# A helical minibinder against a Shewanella peptidoglycan-binding domain-containing protein

Target sequence: MAKLIITQSVGVGGVNTPNDVKAVQGALNNLLGLIPPTRKLVEDGRLGSRPEHSKTVAAIKIFQSKSVGMVRPDGKIDANGRSHRKFNEKLSAYLAASVVPISGSLKVILKKNLEKYEGRVPHMYLDTVGKVTVGVGHMMTGFQAAQKVPFVVSSTGVPATAKQIEDEFNVIQKRPFGKDFEANEFKVLTSLILTDSVMNNQVQEHITRAC

Starting binder sequence: SKEEEREMKRLRKEAEELRKEAKKYGFDEDPNFKELMRKIKETDNLQVLKALMKKARAIVKQEKKWAERAARR

The predicted pose of the binder on its target:
């Protein structure tokens, strides 16, 4: 299962051939970790008489919102479209992370792929949907989650205090976000970073959890 | 020296203008910016003051850039 292959559109208003629908259902099932609270779909190649009410379309919309970054998910995957390409990017990373055991060379390839898709940013920033994020795609739901992350002060390498973390989290959280606001633009507002070793540990945790 | 004291006074006058701009753009009360302004006021070292001013200018520049971008969308 290295790649989602569809020939026509799938979803709301899609052509919805049974083979394409089944392929999408299988791809979604391989990416369940990216689309909570979606439960495993039946891979029956069917969307039902009202596709917009199907569990499959609901899962597509979650993927479009959370992984593709669509502000208004349409529930439709066009062949070779933006959503289709994103599916294949995530499937490649997910498949590689589920290989067990992982050799040293494979770990380097998986690390490179995860960093390519999620970025490697040592300071706090906002992702395209406004979640405070750091390292290799590590989202923090609130300042208390951030306080569990081993930030250091960039200028000294000294561990950050809980207060420093809360303050910087709150400053970043209130800033603009979207695809026009790149992660590196937030650096000027920050004094706290992750070390390379901590970011490497985040990659390992992502790989472990996906398996 | 008297030259260093004049330069520090000039830089602190500039910092007050940056604080007014921060207020105009709504980030003057952010903890990072407030701490920066406090350090600028308290330092007695010209080289430290210059480094703090560089960061203050960079913050204001970035925040203005974001505000202008958001206004055009």
């Amino acid at each position: 299962m290295a790649k989602l292959i569809i020939t026509q559109s799938v979803g709301v208003g899609g052509v919805n051939t049974p083979n394409d629908v089944k392929a999408v259902q299988g791809a979604l099932n391989n990416l369940l970790g990216l689309i909570p609270p979606t439960r495993k779909l039946v891979e029956d190649g069917r969307l039902g008489s009202r596709p917009e009410h199907s569990k499959t379309v609901a899962a597509i919309k979650i993927f479009q919102s959370k992984s593709v970054g669509m502000v208004r998910p349409d529930g439709k995957i066009d062949a070779n479209g933006r959503s289709h390409r994103k599916f294949n990017e995530k499937l490649s990373a997910y498949l590689a992370a589920s290989v067990v055991p992982i050799s040293g060379s494979l770990k380097v390839i998986l690390k490179k792929n995860l960093e390519k898709y999620e970025g490697r940013v040592p300071h706090m920033y906002l992702d395209t949907v406004g979640k405070v994020t750091v390292g290799v795609g590590h989202m923090m739901t609130g300042f208390q989650a951030a306080q569990k992350v081993p930030f250091v002060v960039s200028s000294t390498g000294v561990p950050a205090t809980a207060k420093q973390i809360e303050d910087e989290f709150n400053v970043i959280q209130k800033r603009p976000f979207g695809k026009d606001f790149e992660a590196n633009e937030f650096k000027v507002l920050t004094s706290l970073i992750l070390t390379d070793s901590v970011m490497n540990n985040q990659v390992q945790e992502h790989i472990t959890r996906a398996c | 020296s008297k030259e260093e004291e004049r330069e520090m006074k000039r830089l602190r006058k500039e910092a007050e203008e940056l604080r007014k701009e921060a207020k105009k753009y709504g980030f003057d009360e952010d903890p990072n910016f407030k701490e920066l302004m406090r350090k600028i006021k308290e330092t007695d070292n010209l080289q430290v003051l210059k480094a703090l001013m560089k960061k203050a200018r960079a913050i204001v520049k970035q925040e203005k850039k974001w505000a202008e971008r958001a206004a055009r969308r």

The target site combined nonpolar side chains (Val171, Pro176, Phe181, Phe186, Val188, Leu189) with charged ones (Asp167, Lys174, Arg175, Asp180, Glu185). The binder met it mainly through its third helix, with additional contacts from positions 30 to 32, where a loop entered the second helix. Below, residues numbered up to 73 belong to the binder and higher numbers to the target.

All structures were computed, and every binding outcome is a prediction from a modelled interface. Each step made one or more replacements in the template, meaning the best design at that point.

## Arg175, Glu185 and the third helix

Step 1 was Glu63Ile, which was likely to be strongly detrimental to binding relative to the template. Glu63, in the third helix, had rested against Arg175 and formed a salt bridge with it. The variant could not be placed reliably on the target. Isoleucine has no charge to offer arginine, a plausible reason for the loss.

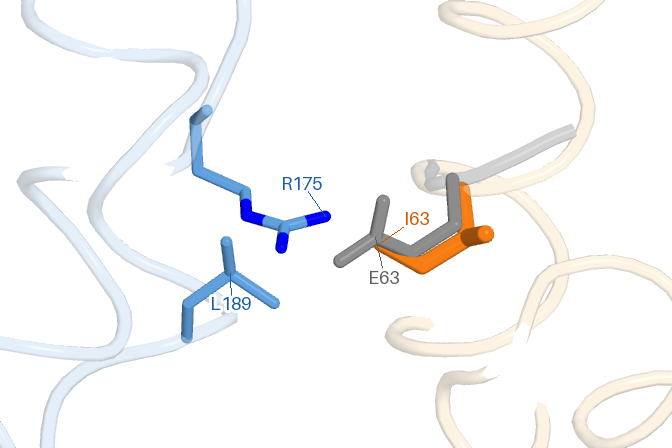
Glu63Ile beside target Arg175 and Leu189, with the old side chain gray, the new one orange and target residues blue. Only one of the repeated predictions is pictured each time, with dashes for its possible hydrogen bonds; the description keeps to bonds found in a majority of the models.

In step 2, what Glu17Lys + Asp30Glu + Gln62Met did to predicted binding was reduce it. Position 17, in the first helix, made no lasting contact either way. In the loop, Asp30 had touched Val171 and paired with Arg175, whereas the longer glutamate paired with Lys174 instead. Met62, in the third helix, kept the Val188 contact and added Glu185. The cost could not be assigned to one replacement.

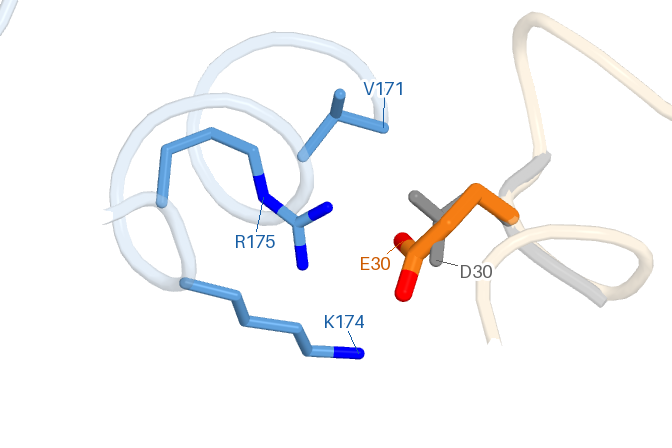
Asp30Glu with target Val171, Lys174 and Arg175.

Step 3 set Gln62Arg against the template: much weaker in the prediction. Gln62 had lain against Val188, and the arginine variant found no dependable binding position. A long, charged side chain may have been hard to accommodate beside that valine, even with Glu185 nearby.

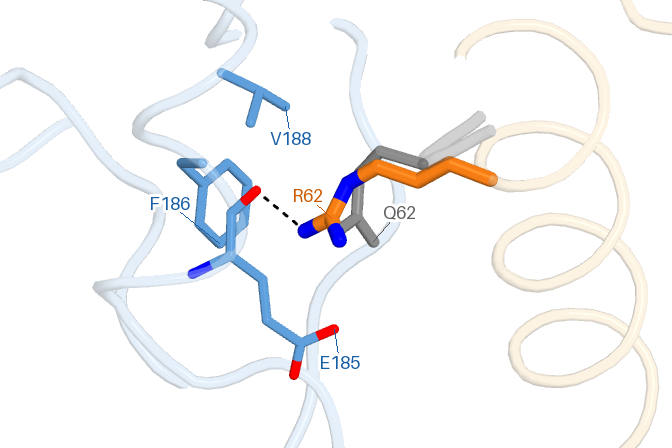
Gln62Arg with target Glu185, Phe186 and Val188.

Step 4, Ile59Val + Arg69Gln, was likely detrimental to binding. Both positions lay in the third helix, and valine preserved Ile59's contacts with Val188 and Leu189. Arg69 had hydrogen-bonded to the Asp180 backbone, leaned on Phe181 and formed a salt bridge with Glu185; the shorter, neutral glutamine only grazed Phe181. Gln62 gained a hydrogen bond to Glu185 and Arg73 reached Phe181, apparently without compensating. The contacts pointed toward position 69, though it was not changed alone.

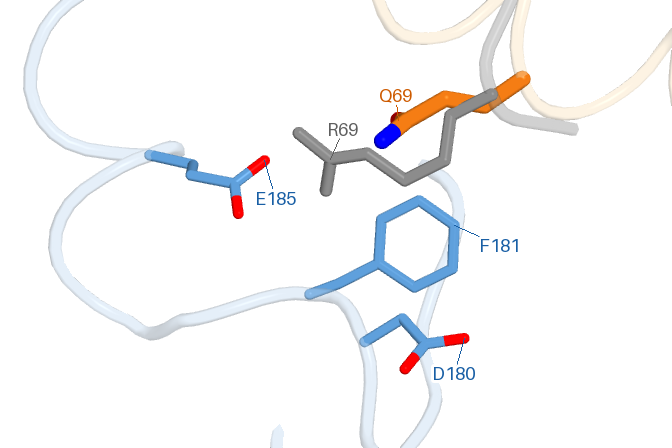
Arg69Gln with target Asp180, Phe181 and Glu185.

In step 5, the predicted effect of Ile59Thr + Arg69Tyr was to reduce binding sharply. No trustworthy complex emerged. Threonine brought a hydroxyl to a position facing Val188 and Leu189, and tyrosine lacked the charge for Glu185; either could have mattered. The starting design remained the template.

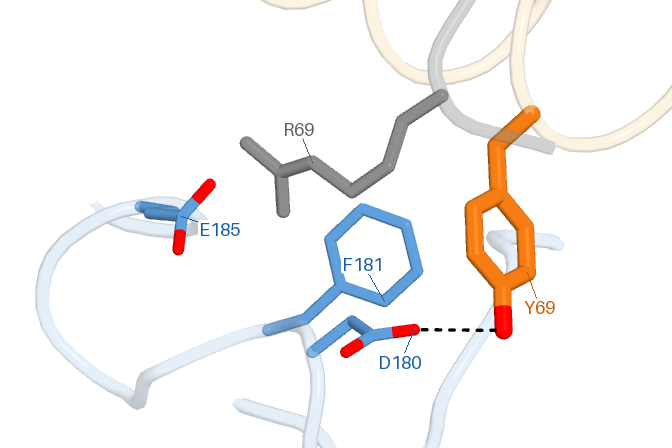
Arg69Tyr with target Asp180, Phe181 and Glu185.

## The Val188 region and the flanking helices

Step 6 compared Ala58Gly with the template: predicted stronger. Both residues only brushed Val188 from the third helix. Elsewhere, Asn32 gained a hydrogen bond to the Leu189 backbone, while Ile59 lost its Leu189 contact and Trp66 its hydrogen bond to Glu185. Glycine usually destabilizes a helix, but removing the methyl group may have let the binder settle differently. This variant became the template.

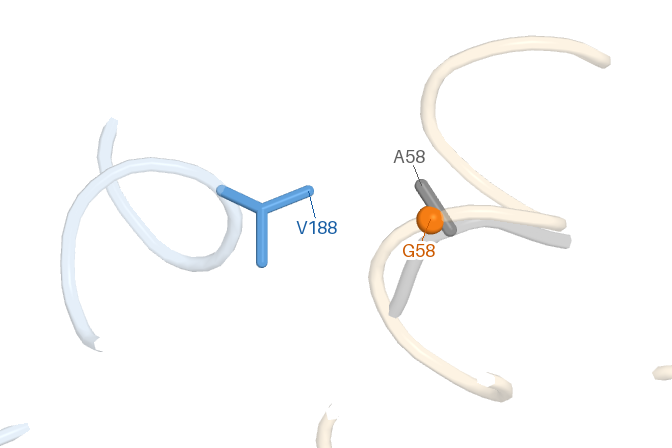
Ala58Gly beside target Val188.

Step 7, Glu16Lys, was likely neutral for binding. Neither side chain made sustained contact with the target from this first-helix position, consistent with a charge reversal having little effect. Glu16 was retained.

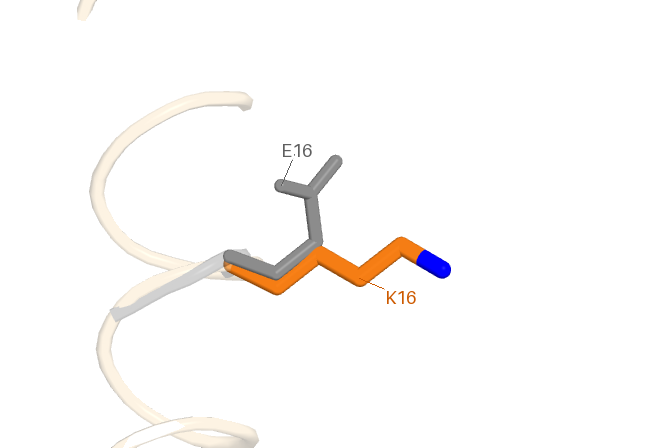
Glu16Lys, with no target residue close enough to be drawn.

In step 8, what Asn32Asp + Gln62Met did to modelled binding was reduce it greatly. Asn32, in the second helix, had touched Val171 and bonded to the Leu189 backbone, while Gln62 lay against Glu185 and Val188. The variant's placement was uncertain. Aspartate cannot donate a side-chain hydrogen bond as asparagine does, and it added negative charge near Asp167 and Glu168, although Met62 may also have contributed.

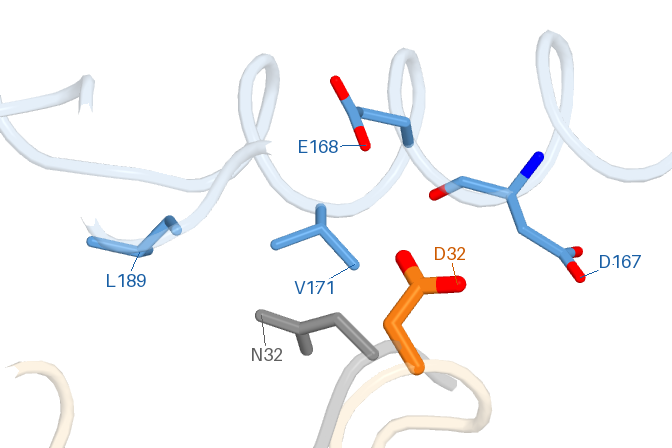
Asn32Asp, laid onto the template's pose, with target Asp167, Glu168, Val171 and Leu189.

Step 9 set Lys55Ile + Gln62Asn + Glu63Tyr against the template: predicted far weaker. Lys55, in the third helix, had hydrogen-bonded to Ser191 and the Thr190 backbone, which isoleucine's side chain cannot do. The other replacements shortened the residue facing Val188 and removed a charged partner of Arg175. With no reliable complex, these possible costs could not be separated.

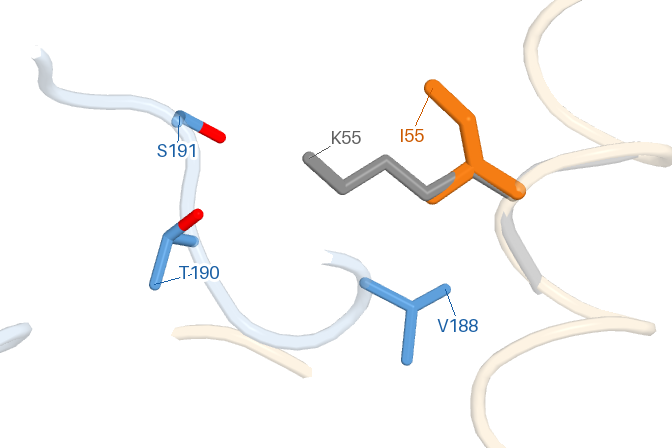
Lys55Ile, laid onto the template's pose, with target Val188, Thr190 and Ser191.

Step 10, Ile59Phe + Arg69His, was likely to be strongly detrimental to binding. The model settled on no convincing arrangement. Phenylalanine may have crowded the spot where Ile59 met Val188, and the shorter, mostly neutral histidine was poorly equipped to reproduce Arg69's links to Asp180 and Glu185.

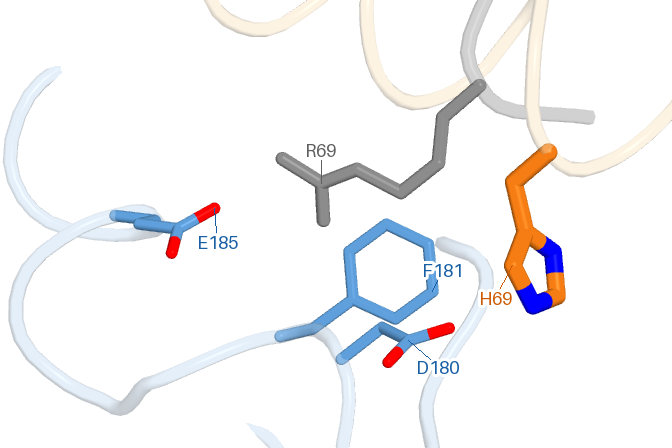
Arg69His with target Asp180, Phe181 and Glu185.

In step 11, Gln62Ile was predicted to reduce binding. Isoleucine touched Glu185 and Val188 just as glutamine had, while Lys55 gained contact with Val188 and Ile59 regained Leu189. These contacts did not explain the decline. The template still carried only Ala58Gly.

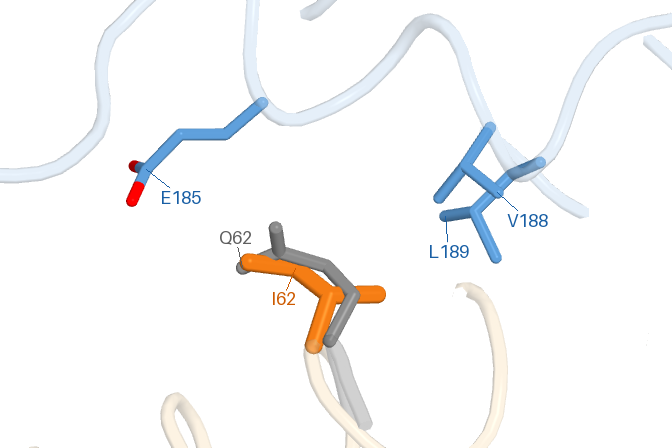
Gln62Ile with target Glu185, Val188 and Leu189.

## The Phe181 patch and the Lys174–Arg175 pair

Step 12 compared Pro31Ala + Gln62Ile + Trp66Phe with the template: predicted stronger. Early in the second helix, Ala31 kept proline's contact with Asp167 but lost Val171. In the third helix, Phe66 retained tryptophan's contacts with Arg175, Pro176, Phe181, Glu185 and Phe186 but gave up Leu189, which Ile62 and Ile59 now reached. Asp30 added a salt bridge to Lys174, and Glu63 packed against Arg175.

Since Gln62Ile alone had fared worse, its effect probably depended on its companions, or they outweighed it. The smaller ring may have left room for isoleucine at Leu189. All three replacements entered the template.

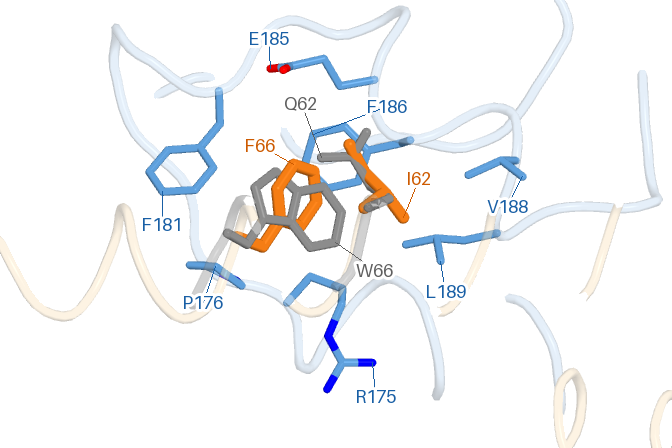
Trp66Phe and Gln62Ile with target Arg175, Pro176, Phe181, Glu185, Phe186, Val188 and Leu189.

Step 13, Lys55Asn + Ile62Asn + Arg73Leu, was likely very detrimental to binding. The variant had no well-defined position on the target. Asn55 may have been too short to reach Thr190 and Ser191, and Asn62 put a polar group against Val188 and Leu189. At the binder's C terminus, leucine's side chain could not reproduce Arg73's hydrogen bond to the Phe177 backbone.

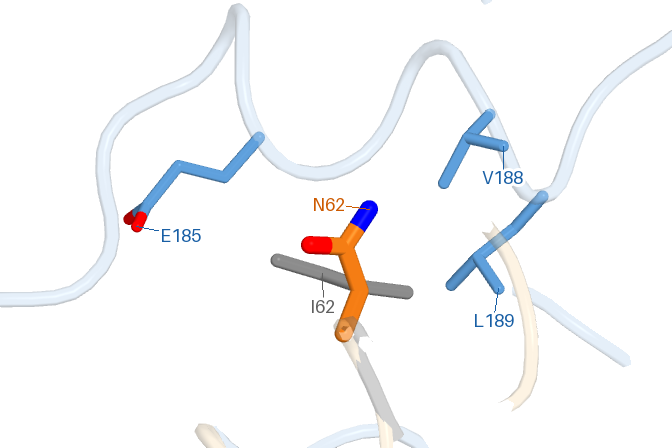
Ile62Asn, laid onto the template's pose, with target Glu185, Val188 and Leu189.

In step 14, what Asp30Tyr + Ala70Leu did to predicted binding was improve it. Tyr30 exchanged aspartate's salt bridges for packing against Val171, Lys174 and Arg175, plus a hydrogen bond to Arg175. An aromatic ring can lie along the hydrocarbon portions of these basic side chains. Late in the third helix, Leu70 extended alanine's Pro176 contact to Phe181, while Phe66 lost touch with Arg175. Broader nonpolar coverage plausibly explained the gain, and both replacements joined the template.

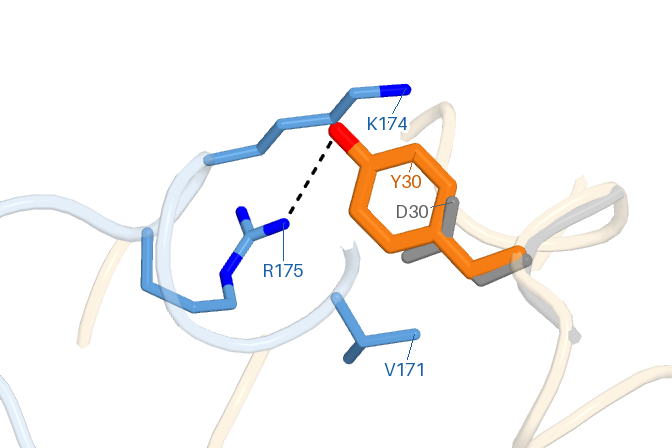
Asp30Tyr with target Val171, Lys174 and Arg175.

## Around Leu189 and Val171

Step 15 set Lys55Arg + Ile59Phe + Glu63Lys against the template: much weaker in the model. No credible complex was obtained. Lys63 put a positive charge where glutamate had paired with Arg175, suggesting repulsion. Phe59 added bulk against Val188 and Leu189, and Arg55 altered the group bonding to Thr190 and Ser191, so neither could be excluded as a cause.

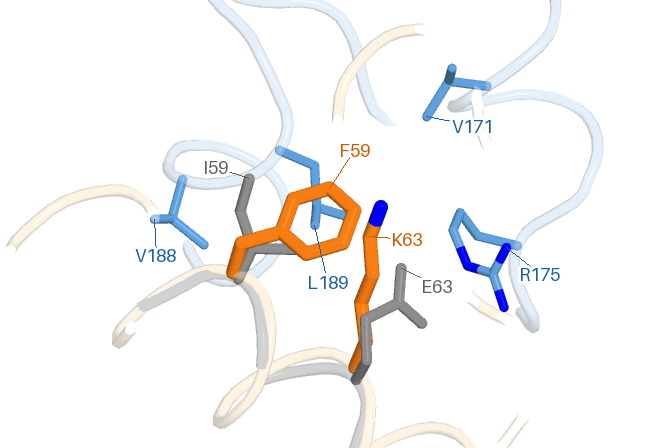
Glu63Lys and Ile59Phe, laid onto the template's pose, with target Val171, Arg175, Val188 and Leu189.

Step 16, Ile59Met, was likely neutral for binding. Methionine kept the Leu189 contact and lost Val188, which Lys55 picked up. A flexible nonpolar side chain seemed to be tolerated here, but Ile59 stayed in the template.

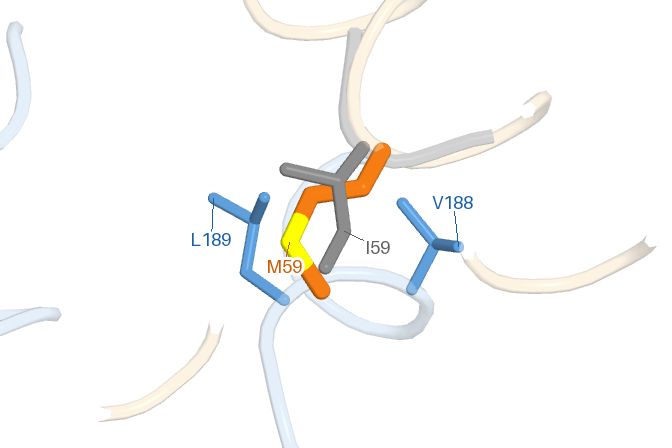
Ile59Met with target Val188 and Leu189.

In step 17, the computed effect of Asn32Ser + Glu63Val + Arg73Lys was to reduce binding severely. The binder's placement was again unresolved. Serine shortened the side chain that had reached the Leu189 backbone, and valine removed the charge facing Arg175. Lysine remained positive but might not have matched Arg73's bonds to both Asp180 and the Phe177 backbone.

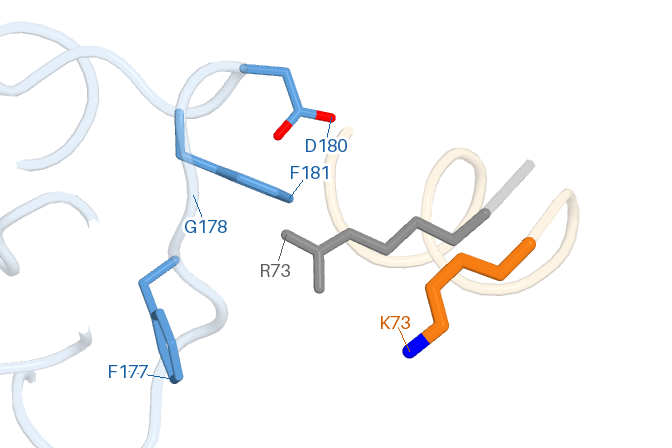
Arg73Lys, laid onto the template's pose, with target Phe177, Gly178, Asp180 and Phe181.

Step 18 compared Ala31Gly with the template: predicted weaker. Alanine had rested on Asp167, whereas glycine only skimmed Val171. Losing that small contact, or loosening the start of the second helix, could have accounted for the result.

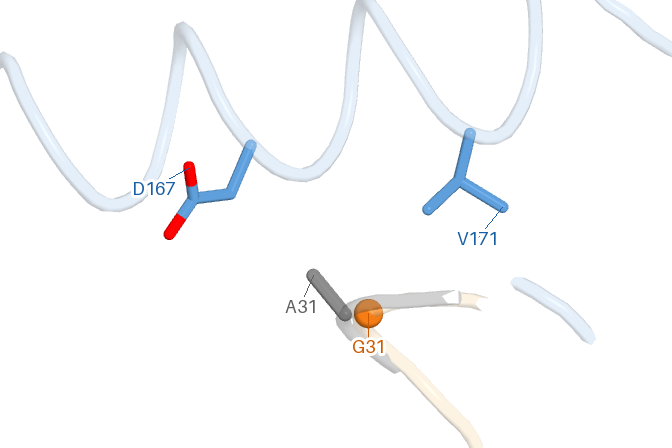
Ala31Gly with target Asp167 and Val171.

## The whole interface

The best design came from step 14 and carried Asp30Tyr + Pro31Ala + Ala58Gly + Gln62Ile + Trp66Phe + Ala70Leu. Its interface was modelled with confidence, and its predicted binding was far better than the starting design's.

Final binder sequence: SKEEEREMKRLRKEAEELRKEAKKYGFDEYANFKELMRKIKETDNLQVLKALMKKARGIVKIEKKFAERLARR

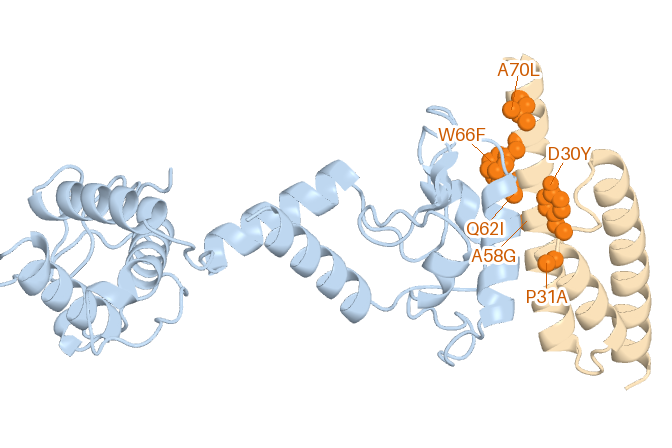
The final complex, with the target pale blue, the binder pale orange and side chains that differ from the start shown as orange spheres.

The predictions favored a nonpolar face on the third helix: isoleucine or methionine at 59 against Leu189, with Ile62, Phe66 and Leu70 covering the surface from Val188 to Pro176 and Phe181. Ile62 was favored only alongside Ala31 and Phe66. Tyr30, introduced with Leu70, covered Val171, Lys174 and Arg175. Glycine was preferred to alanine at 58, but not at 31.

Around this face, the models favored keeping specific polar partners: Glu63 for Arg175, Arg69 for Glu185 and the Asp180 backbone, Arg73 for Asp180 and the Phe177 backbone, Lys55 for Thr190 and Ser191, and Asn32 for the Leu189 backbone. Every variant that replaced one of these fared worse, though only Glu63 was changed alone. The predictions argued most directly against losing the negative charge at 63 or placing arginine at 62 and, from combined replacements only, against threonine or phenylalanine at 59 and asparagine at 62.